# Designing a nanobody against a TerB family protein

The target is a bacterial TerB family tellurite resistance protein, possibly a single domain of it.

Target sequence: MPPLSELGKFKRLAELFVLAMKVNLTITHEQHQMAIYCLTEYGLSEHQAESFLNSGFEKLERGLIRNPELVMQAVADAFRPRDHGYILSQIQAILETQPITEEVQKFFDRCCEYLYHEM

Starting nanobody (VHH), numbered sequentially rather than by an antibody scheme: QVQLVESGGALVQPGGSLRLSCAASGFIPNPVLARWYRQAPGKEREWVAGMFVSSGRTSYEDSVKGRFTISRDDARNTVYLQMNSLKPEDTAVYYCNVRSKDSYWGQGTQVTVSS

Structure prediction before any mutation:
């Protein structure tokens, strides 16, 4: 389990994953399970991961996430540059649980502006 | 500077086929997206096809689905667009795009489908 002082960055990451799930209008059980799995890779419990995702969905529904790029920047700032490539791979996995539309590719391209990592 | 160069554009009859190629002039580190766009006269550039490089998963704009295929040859660092059952409405300049740290674009290649 990550330290309490670091939970804030995982809340930011969950917000970004919520944005990834909402790119298309269709949200499926598979999308949600993938996002939960990705968060648990950092040591969160499934309950914590689900709680963070639900909070992100609430923010989005209330119009509190006005600029998705601010969330991308916040994640980039909160995680080490060497972790950015892995986060991109997690975002890709979430996006691939849905139809790959032009909007999905635009979203991923925007994520790359903030989270590119050279291997 | 690394540049993308498209080739393979030509004049072809309706129902014909073309294969477009997109080669990089040098090394592009860790590409993540490969895409094709097109721009017809008087119209905005539009997305045609895309590929997530790591998974190989592809997608297509509705009007080309089933007729066009994007592919990539890692060994040659080359992206392709196979275009079958061409229609007059496919007439456009076709642009290749590869995303890595930077976004790389080609100059375009003209495809004309006419009787």
């Amino acid at each position: 389990m990550p330290p309490l002082s670091e939970l804030g960055k995982f809340k930011r990451l969950a917000e970004l994953f919520v944005l990834a799930m909402k790119v298309n209008l269709t949200i499926t059980h598979e999308q949600h399970q993938m996002a939960i799995y990705c968060l648990t890779e950092y040591g969160l419990s499934e309950h914590q991961a689900e709680s963070f995702l639900n909070s992100g969905f609430e923010k989005l529904e209330r119009g509190l996430i006005r600029n998705p790029e601010l969330v991308m920047q916040a994640v980039a700032d909160a995680f080490r540059p060497r972790d950015h490539g892995y986060i991109l791979s997690q975002i890709q996995a979430i996006l691939e649980t849905q139809p790959i539309t032009e909007e999905v590719q635009k979203f991923f391209d925007r994520c790359c502006e903030y989270l590119y990592h050279e291997m | 500077q690394v540049q993308l160069v498209e080739s393979g554009g030509a004049l072809v009859q309706p129902g014909g086929s073309l294969r477009l190629s997109c080669a990089a002039s040098g090394f592009i580190p860790n590409p993540v997206l490969a895409r094709w766009y097109r721009q017809a006269p008087g119209k905005e550039r539009e997305w045609v096809a895309g590929m997530f490089v790591s998974s190989g998963r592809t997608s297509y704009e509705d009007s080309v689905k089933g007729r066009f295929t994007i592919s990539r040859d890692d060994a040659r660092n080359t992206v392709y667009l196979q275009m079958n059952s061409l229609k007059p409405e496919d007439t456009a300049v076709y642009y290749c795009n590869v995303r890595s740290k930077d976004s790389y674009w080609g100059q375009g290649t003209q495809v004309t489908v006419s009787s």

Every structure and every verdict on binding here comes from a prediction, not a measurement.

## The CDR3 and CDR1 loops

It seems that K101H, placed in the starting design, is highly favorable to predicted binding. The binder's Lys101, in CDR3, rests against target Tyr116, whereas histidine lies against both Tyr116 and Leu88. A compact ring may suit these largely nonpolar neighbors better than a flexible, charged chain.

The pose also shifts, so the gain need not be local. Binder Val32, Phe52 and Ser54 pick up contacts with target Gln92, Val104 and Glu96, respectively, while Pro29 leaves target Tyr116 and Glu118, and Phe52 leaves target Phe108. K101H is carried forward.

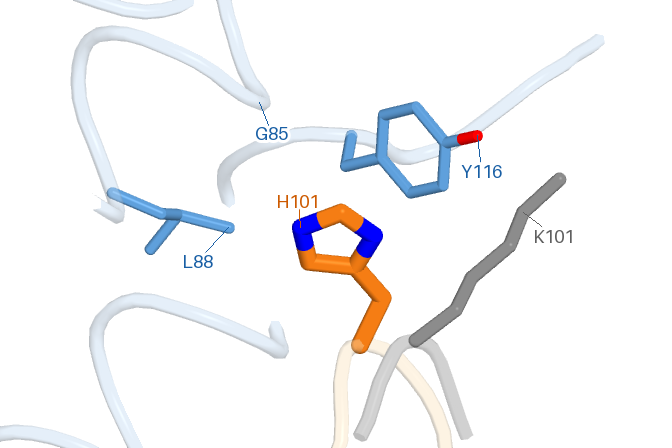
K101H near target Gly85, Leu88 and Tyr116, with the old binder laid onto the new pose, the old side chain gray, the new one orange and target residues blue. Only one of the repeated predictions is pictured each time, with dashes for its possible hydrogen bonds; only those that persist from model to model count as bonds in the text.

The P29R variant shows essentially unchanged predicted binding. Pro29, in CDR1, now has no stable contact with the target, and arginine only grazes target Met119. The position appears too peripheral for this change to matter, and the best design so far keeps proline.

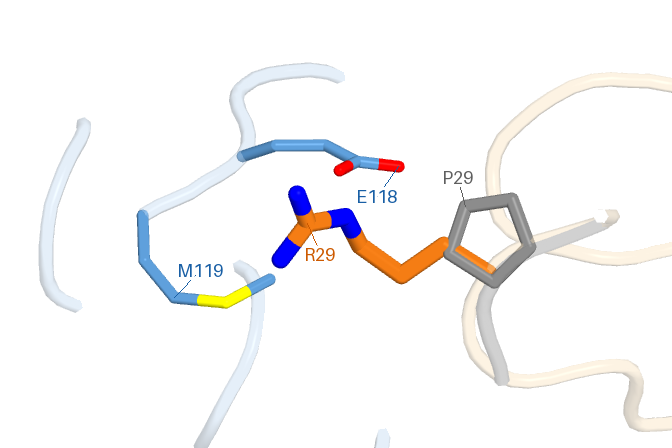
P29R beside target Glu118 and Met119.

## The polar residues of CDR2

Introduced into the binder, S54A lowers the predicted affinity and is not kept. The Ser54 hydroxyl forms hydrogen bonds with target Gln92 and Glu96, both on a helix. Alanine lacks that group and merely brushes Gln92, so the loss of polar bonding is the likely cost.

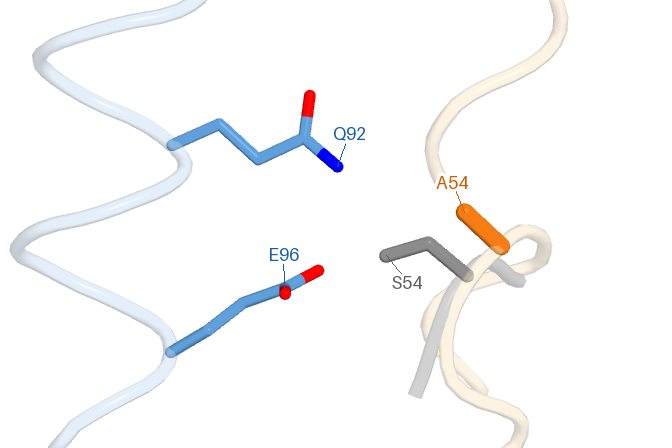
S54A with target Gln92 and Glu96.

S59T is predicted to be very unfavorable for binding. Binder Ser59 sits against target Ile100 and forms a hydrogen bond with its backbone. With threonine, the binder cannot be placed reliably, so there are no new contacts to read. Threonine retains the hydroxyl, which suggests that its extra methyl group does not fit so close to the target loop. Serine stays.

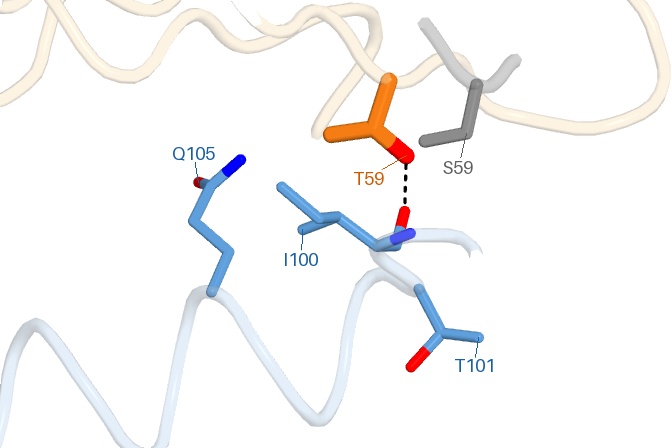
S59T with target Ile100, Thr101 and Gln105.

R57F, placed in the best design so far, appears to weaken predicted binding severely. Binder Arg57 donates a hydrogen bond to the backbone of target Glu96, while the phenylalanine variant yields no dependable model of the complex. A rigid, nonpolar ring may be a poor neighbor for exposed backbone, and the change is dropped.

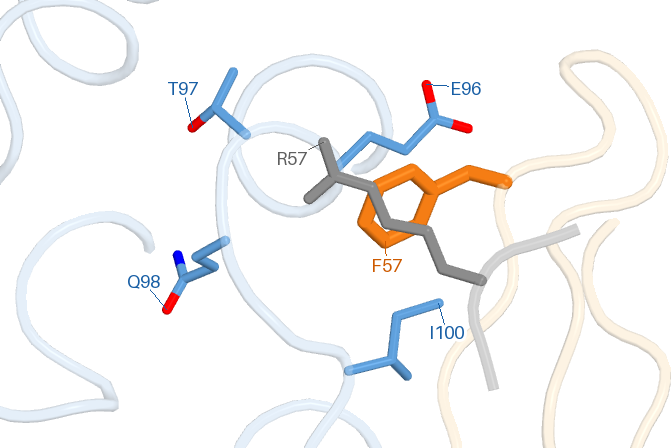
R57F near target Glu96, Thr97, Gln98 and Ile100.

## CDR3 and CDR2 against the target helices

The R99Y variant shows far poorer predicted binding and is set aside. Arg99, in CDR3, lies along target Phe108, Asp109 and Cys112 and forms a salt bridge with Asp109. How the tyrosine variant would sit is uncertain. Arginine offers both a long stalk for packing and a positive tip, a combination that a neutral ring probably cannot replace.

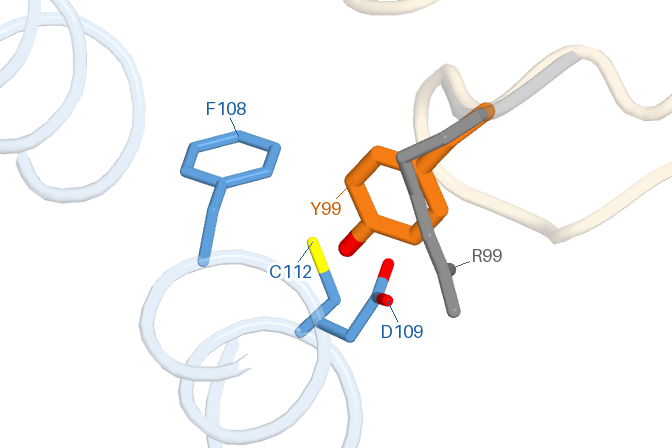
R99Y laid onto the earlier design's pose, with target Phe108, Asp109 and Cys112.

Introduced together, F52V+R99T greatly reduce the computed affinity. Binder Phe52, in CDR2, nestles among target Leu95, Glu96, Ile100 and Val104, a mostly hydrophobic patch. Valine offers less surface to cover it, and threonine at 99 has neither the reach nor the charge of arginine. No trustworthy pose emerges, the loss cannot be divided between the changes, and neither is kept.

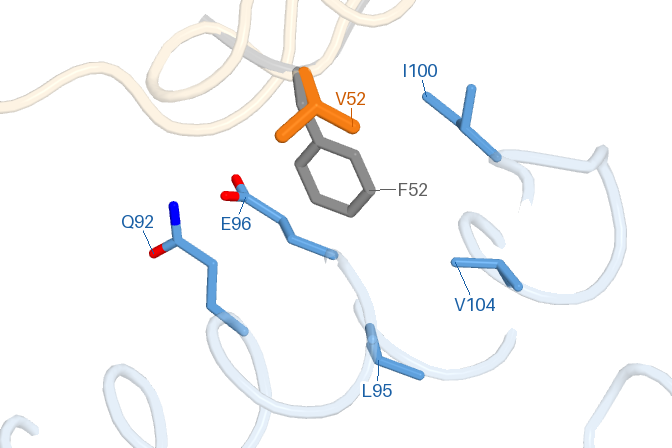
F52V laid onto the earlier design's pose, with target Leu95, Glu96, Ile100 and Val104.

H101Y is about neutral for predicted binding. Like binder His101, tyrosine contacts target Leu88 and Tyr116. It also reaches Phe108 and Gly85, forming a hydrogen bond with the Gly85 backbone, while binder Ser54 loses its bond to target Gln92. Either ring seems acceptable here, and a longer list of contacts does not guarantee a better design. Histidine stays.

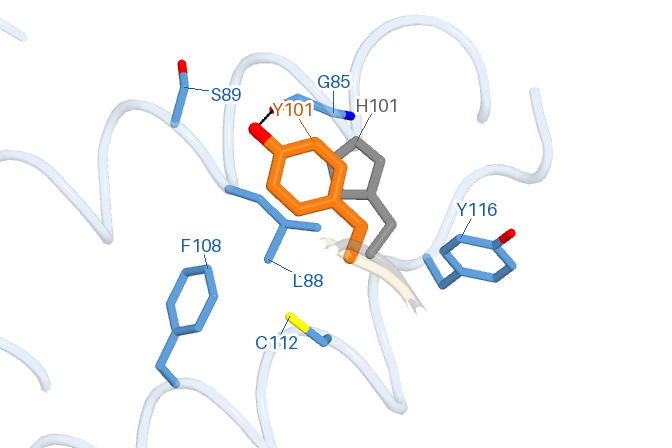
H101Y among target Gly85, Leu88, Phe108 and Tyr116.

It seems that F52L+S55P is strongly unfavorable to modelled binding, and the pair is discarded. Leucine replaces the binder's ring on the hydrophobic patch, and proline replaces a serine that only skims target Glu96. The resulting pose is too uncertain to interpret. Leucine may fill the patch less well, or proline may distort CDR2 by restricting its backbone, but this variant cannot tell these apart.

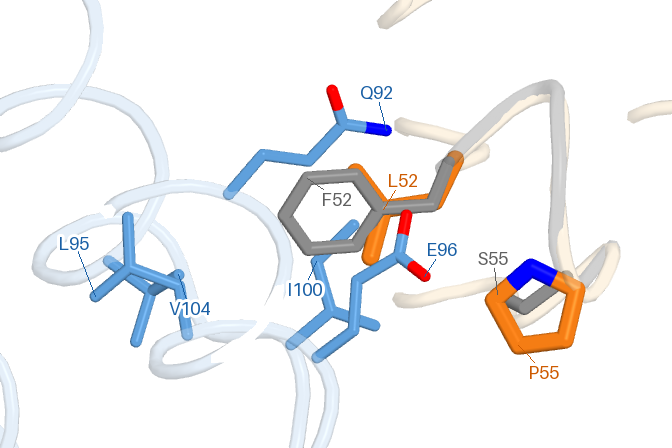
F52L+S55P laid onto the earlier design's pose, with target Leu95, Glu96, Ile100 and Val104.

The S54I+R99I variant shows much weaker predicted binding and is also dropped. Isoleucine can reproduce neither the hydrogen bonds from Ser54 to target Gln92 and Glu96 nor the salt bridge from Arg99 to target Asp109. The binder finds no convincing placement. Offering hydrocarbon to these polar partners plausibly hurts, although the share of each change is unknown.

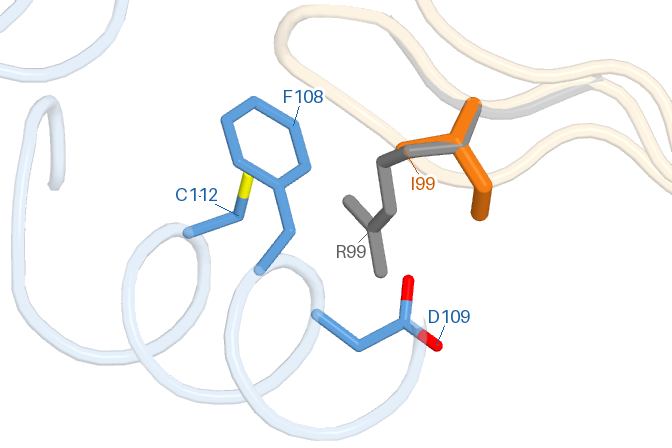
R99I laid onto the earlier design's pose, with target Phe108, Asp109 and Cys112.

## CDR2 around target Glu96

Introduced into the binder, F52Y sharply compromises the predicted affinity. Tyrosine keeps the contacts of Phe52 with target Glu96 and Ile100, but trades packing against Leu95 and Val104 for a hydrogen bond to the Leu95 backbone. Other contacts rearrange too: binder Leu33 moves from target Gln105 to Ile100, and framework Trp47 leaves target Glu102. The added hydroxyl seems to keep the ring from seating on the hydrophobic patch, so phenylalanine remains.

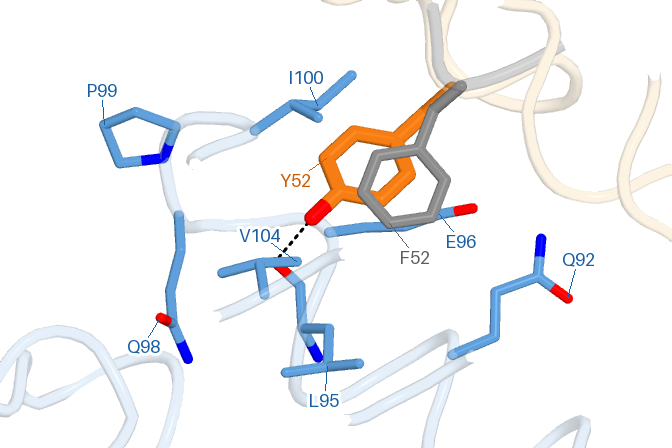
F52Y with target Leu95, Glu96, Ile100 and Val104.

S54E is expected to be very unfavorable for binding and is not adopted. The serine's hydrogen bonds to target Gln92 and Glu96 give way to a glancing contact with Gln92. The pose shifts, separating binder Phe52 from target Val104 and binder Leu33 from target Gln105. The loss is larger than with alanine, perhaps because glutamate also brings bulk and a negative charge next to Glu96.

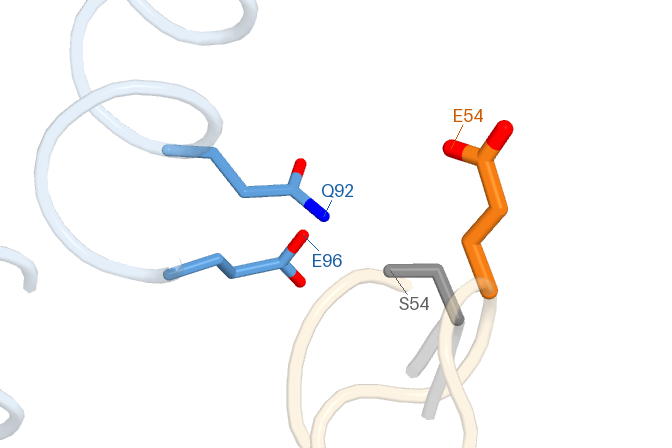
S54E with target Gln92 and Glu96.

S55T, placed in the best design so far, appears favorable to predicted binding. Where binder Ser55 hardly reaches target Glu96, threonine settles against it, probably helped by its extra methyl group. Binder Ser54 loses its hydrogen bond to target Gln92 but keeps the one to Glu96, suggesting that the Gln92 bond is dispensable. Compare position 59, where the same substitution is costly: the value of a methyl group depends on its surroundings. S55T is carried forward with K101H.

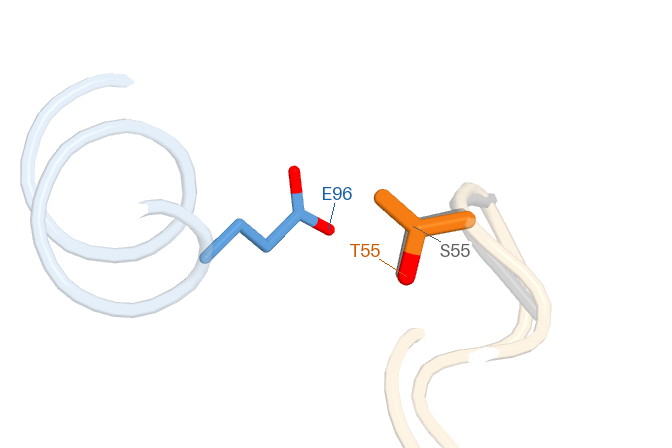
S55T beside target Glu96.

The P29R+R57N variant shows better predicted binding, and both changes are carried forward. Arg29 again makes only marginal contact with target Met119, where proline has no steady partner. Asn57 gives up the arginine's hydrogen bond to the target Glu96 backbone and just brushes Ile100. Meanwhile, binder His101 exchanges target Tyr116 for Gly85.

These contacts do not explain the gain. The earlier neutral result for P29R hints at a role for R57N, but that change is not tested alone. The backbone bond at 57 is evidently not essential, so the trouble with R57F more likely lies in the ring itself.

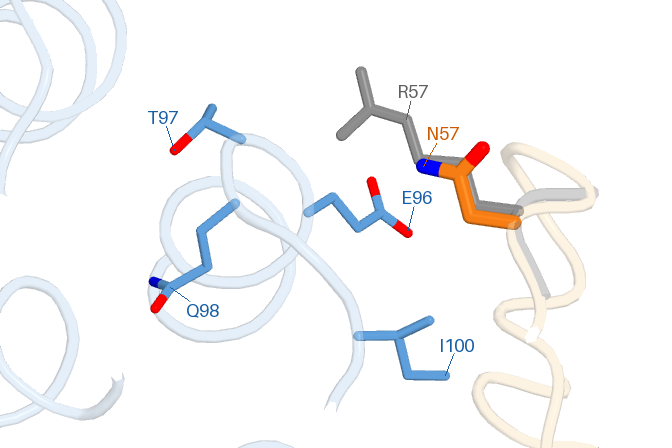
R57N near target Glu96, Thr97, Gln98 and Ile100.

## CDR1 and the edge of CDR3

Introduced into CDR1, V32Y gives a much lower computed affinity. Binder Val32 fits against target Gln92 and Phe108, whereas tyrosine contacts Leu88 and Phe108. Binder Phe52 slips from target Leu95 toward Gln92 and Phe108, Ser54 switches its hydrogen bond from target Glu96 to Gln92, and Arg99 loses target Phe108. The larger side chain probably displaces its neighbors, and valine is retained.

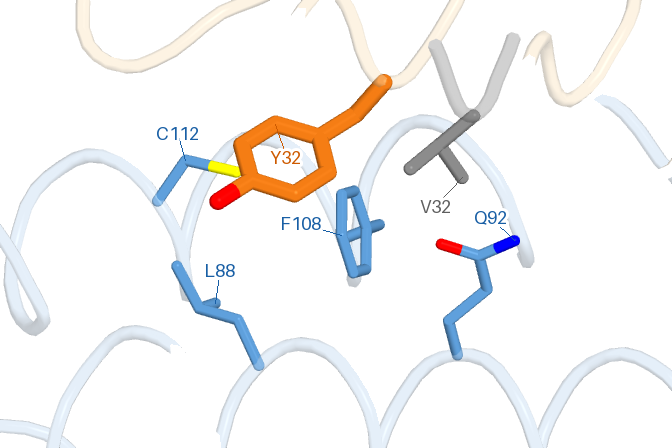
V32Y with target Leu88, Gln92, Phe108 and Cys112.

D102R is highly unfavorable for predicted binding and is rejected. Neither aspartate nor arginine at this CDR3 position holds a contact with the target, yet the pose shifts. Binder Val32 leaves target Gln92, Trp47 loses its hydrogen bond to target Gln105, and Phe52 again trades target Leu95 for Gln92 and Phe108. Direct contacts offer no explanation, although reversing a charge near binder Arg99 might reshape the loop.

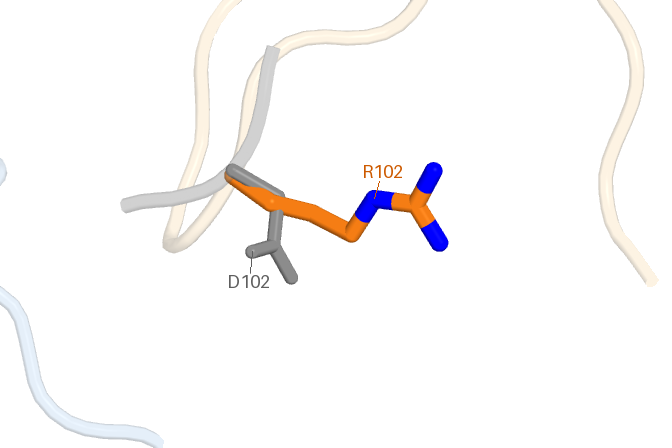
D102R with the old binder laid onto the new pose and no target residue close enough to draw.

It seems that R35G greatly weakens predicted binding, so arginine stays. Binder Arg35, in CDR1, forms a salt bridge with target Asp109, and glycine has no side chain to take its place. Binder Trp47 and Ser59 also lose their hydrogen bonds to target Gln105. Arg35 may therefore both pair with the acid and help organize the neighboring polar contacts.

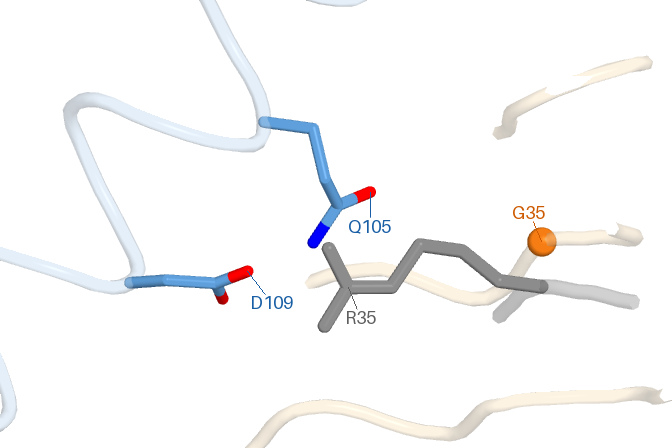
R35G with target Gln105 and Asp109.

## The whole interface

The best design overall carries P29R+S55T+R57N+K101H. It is predicted to bind far better than the starting nanobody, and its interface is modelled with confidence.

Final sequence: QVQLVESGGALVQPGGSLRLSCAASGFIRNPVLARWYRQAPGKEREWVAGMFVSTGNTSYEDSVKGRFTISRDDARNTVYLQMNSLKPEDTAVYYCNVRSHDSYWGQGTQVTVSS

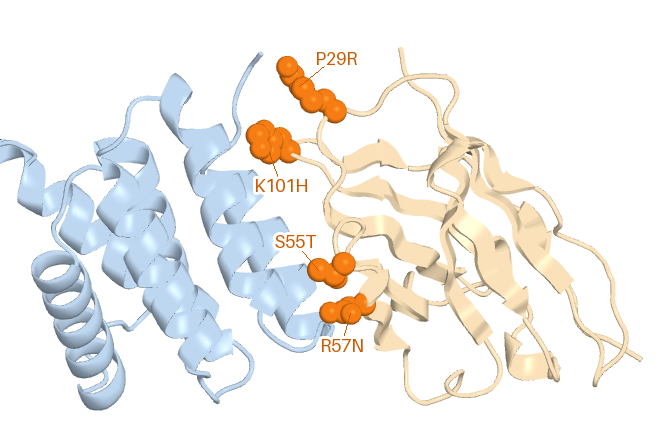
The final complex, with the target pale blue, the binder pale orange and the side chains changed by P29R+S55T+R57N+K101H as orange spheres.

The predictions favor a binder that covers the target's hydrophobic patch and satisfies the polar groups around it. Phe52 supplies a nonpolar ring for target Leu95, Ile100 and Val104, while Arg35 and Arg99 supply positive charges for target Asp109. Small hydroxyl side chains suit positions 54 and 59, with Ser54 bonding to target Glu96 and Ser59 to the target Ile100 backbone and to Gln105, which framework Trp47 also holds.

Around this core, the predictions favor a compact valine at binder position 32, threonine at 55 against target Glu96, and histidine or tyrosine at 101 beside target Leu88. Asn57 and Arg29 are favored as a pair, though neither makes a firm contact.

They argue against extra bulk at 32 or 59, a hydroxyl on the ring at 52, alanine or an acid at 54, phenylalanine at 57, and removal of either arginine facing target Asp109. They also disfavor reversing the charge of binder Asp102, even though it makes no steady contact with the target.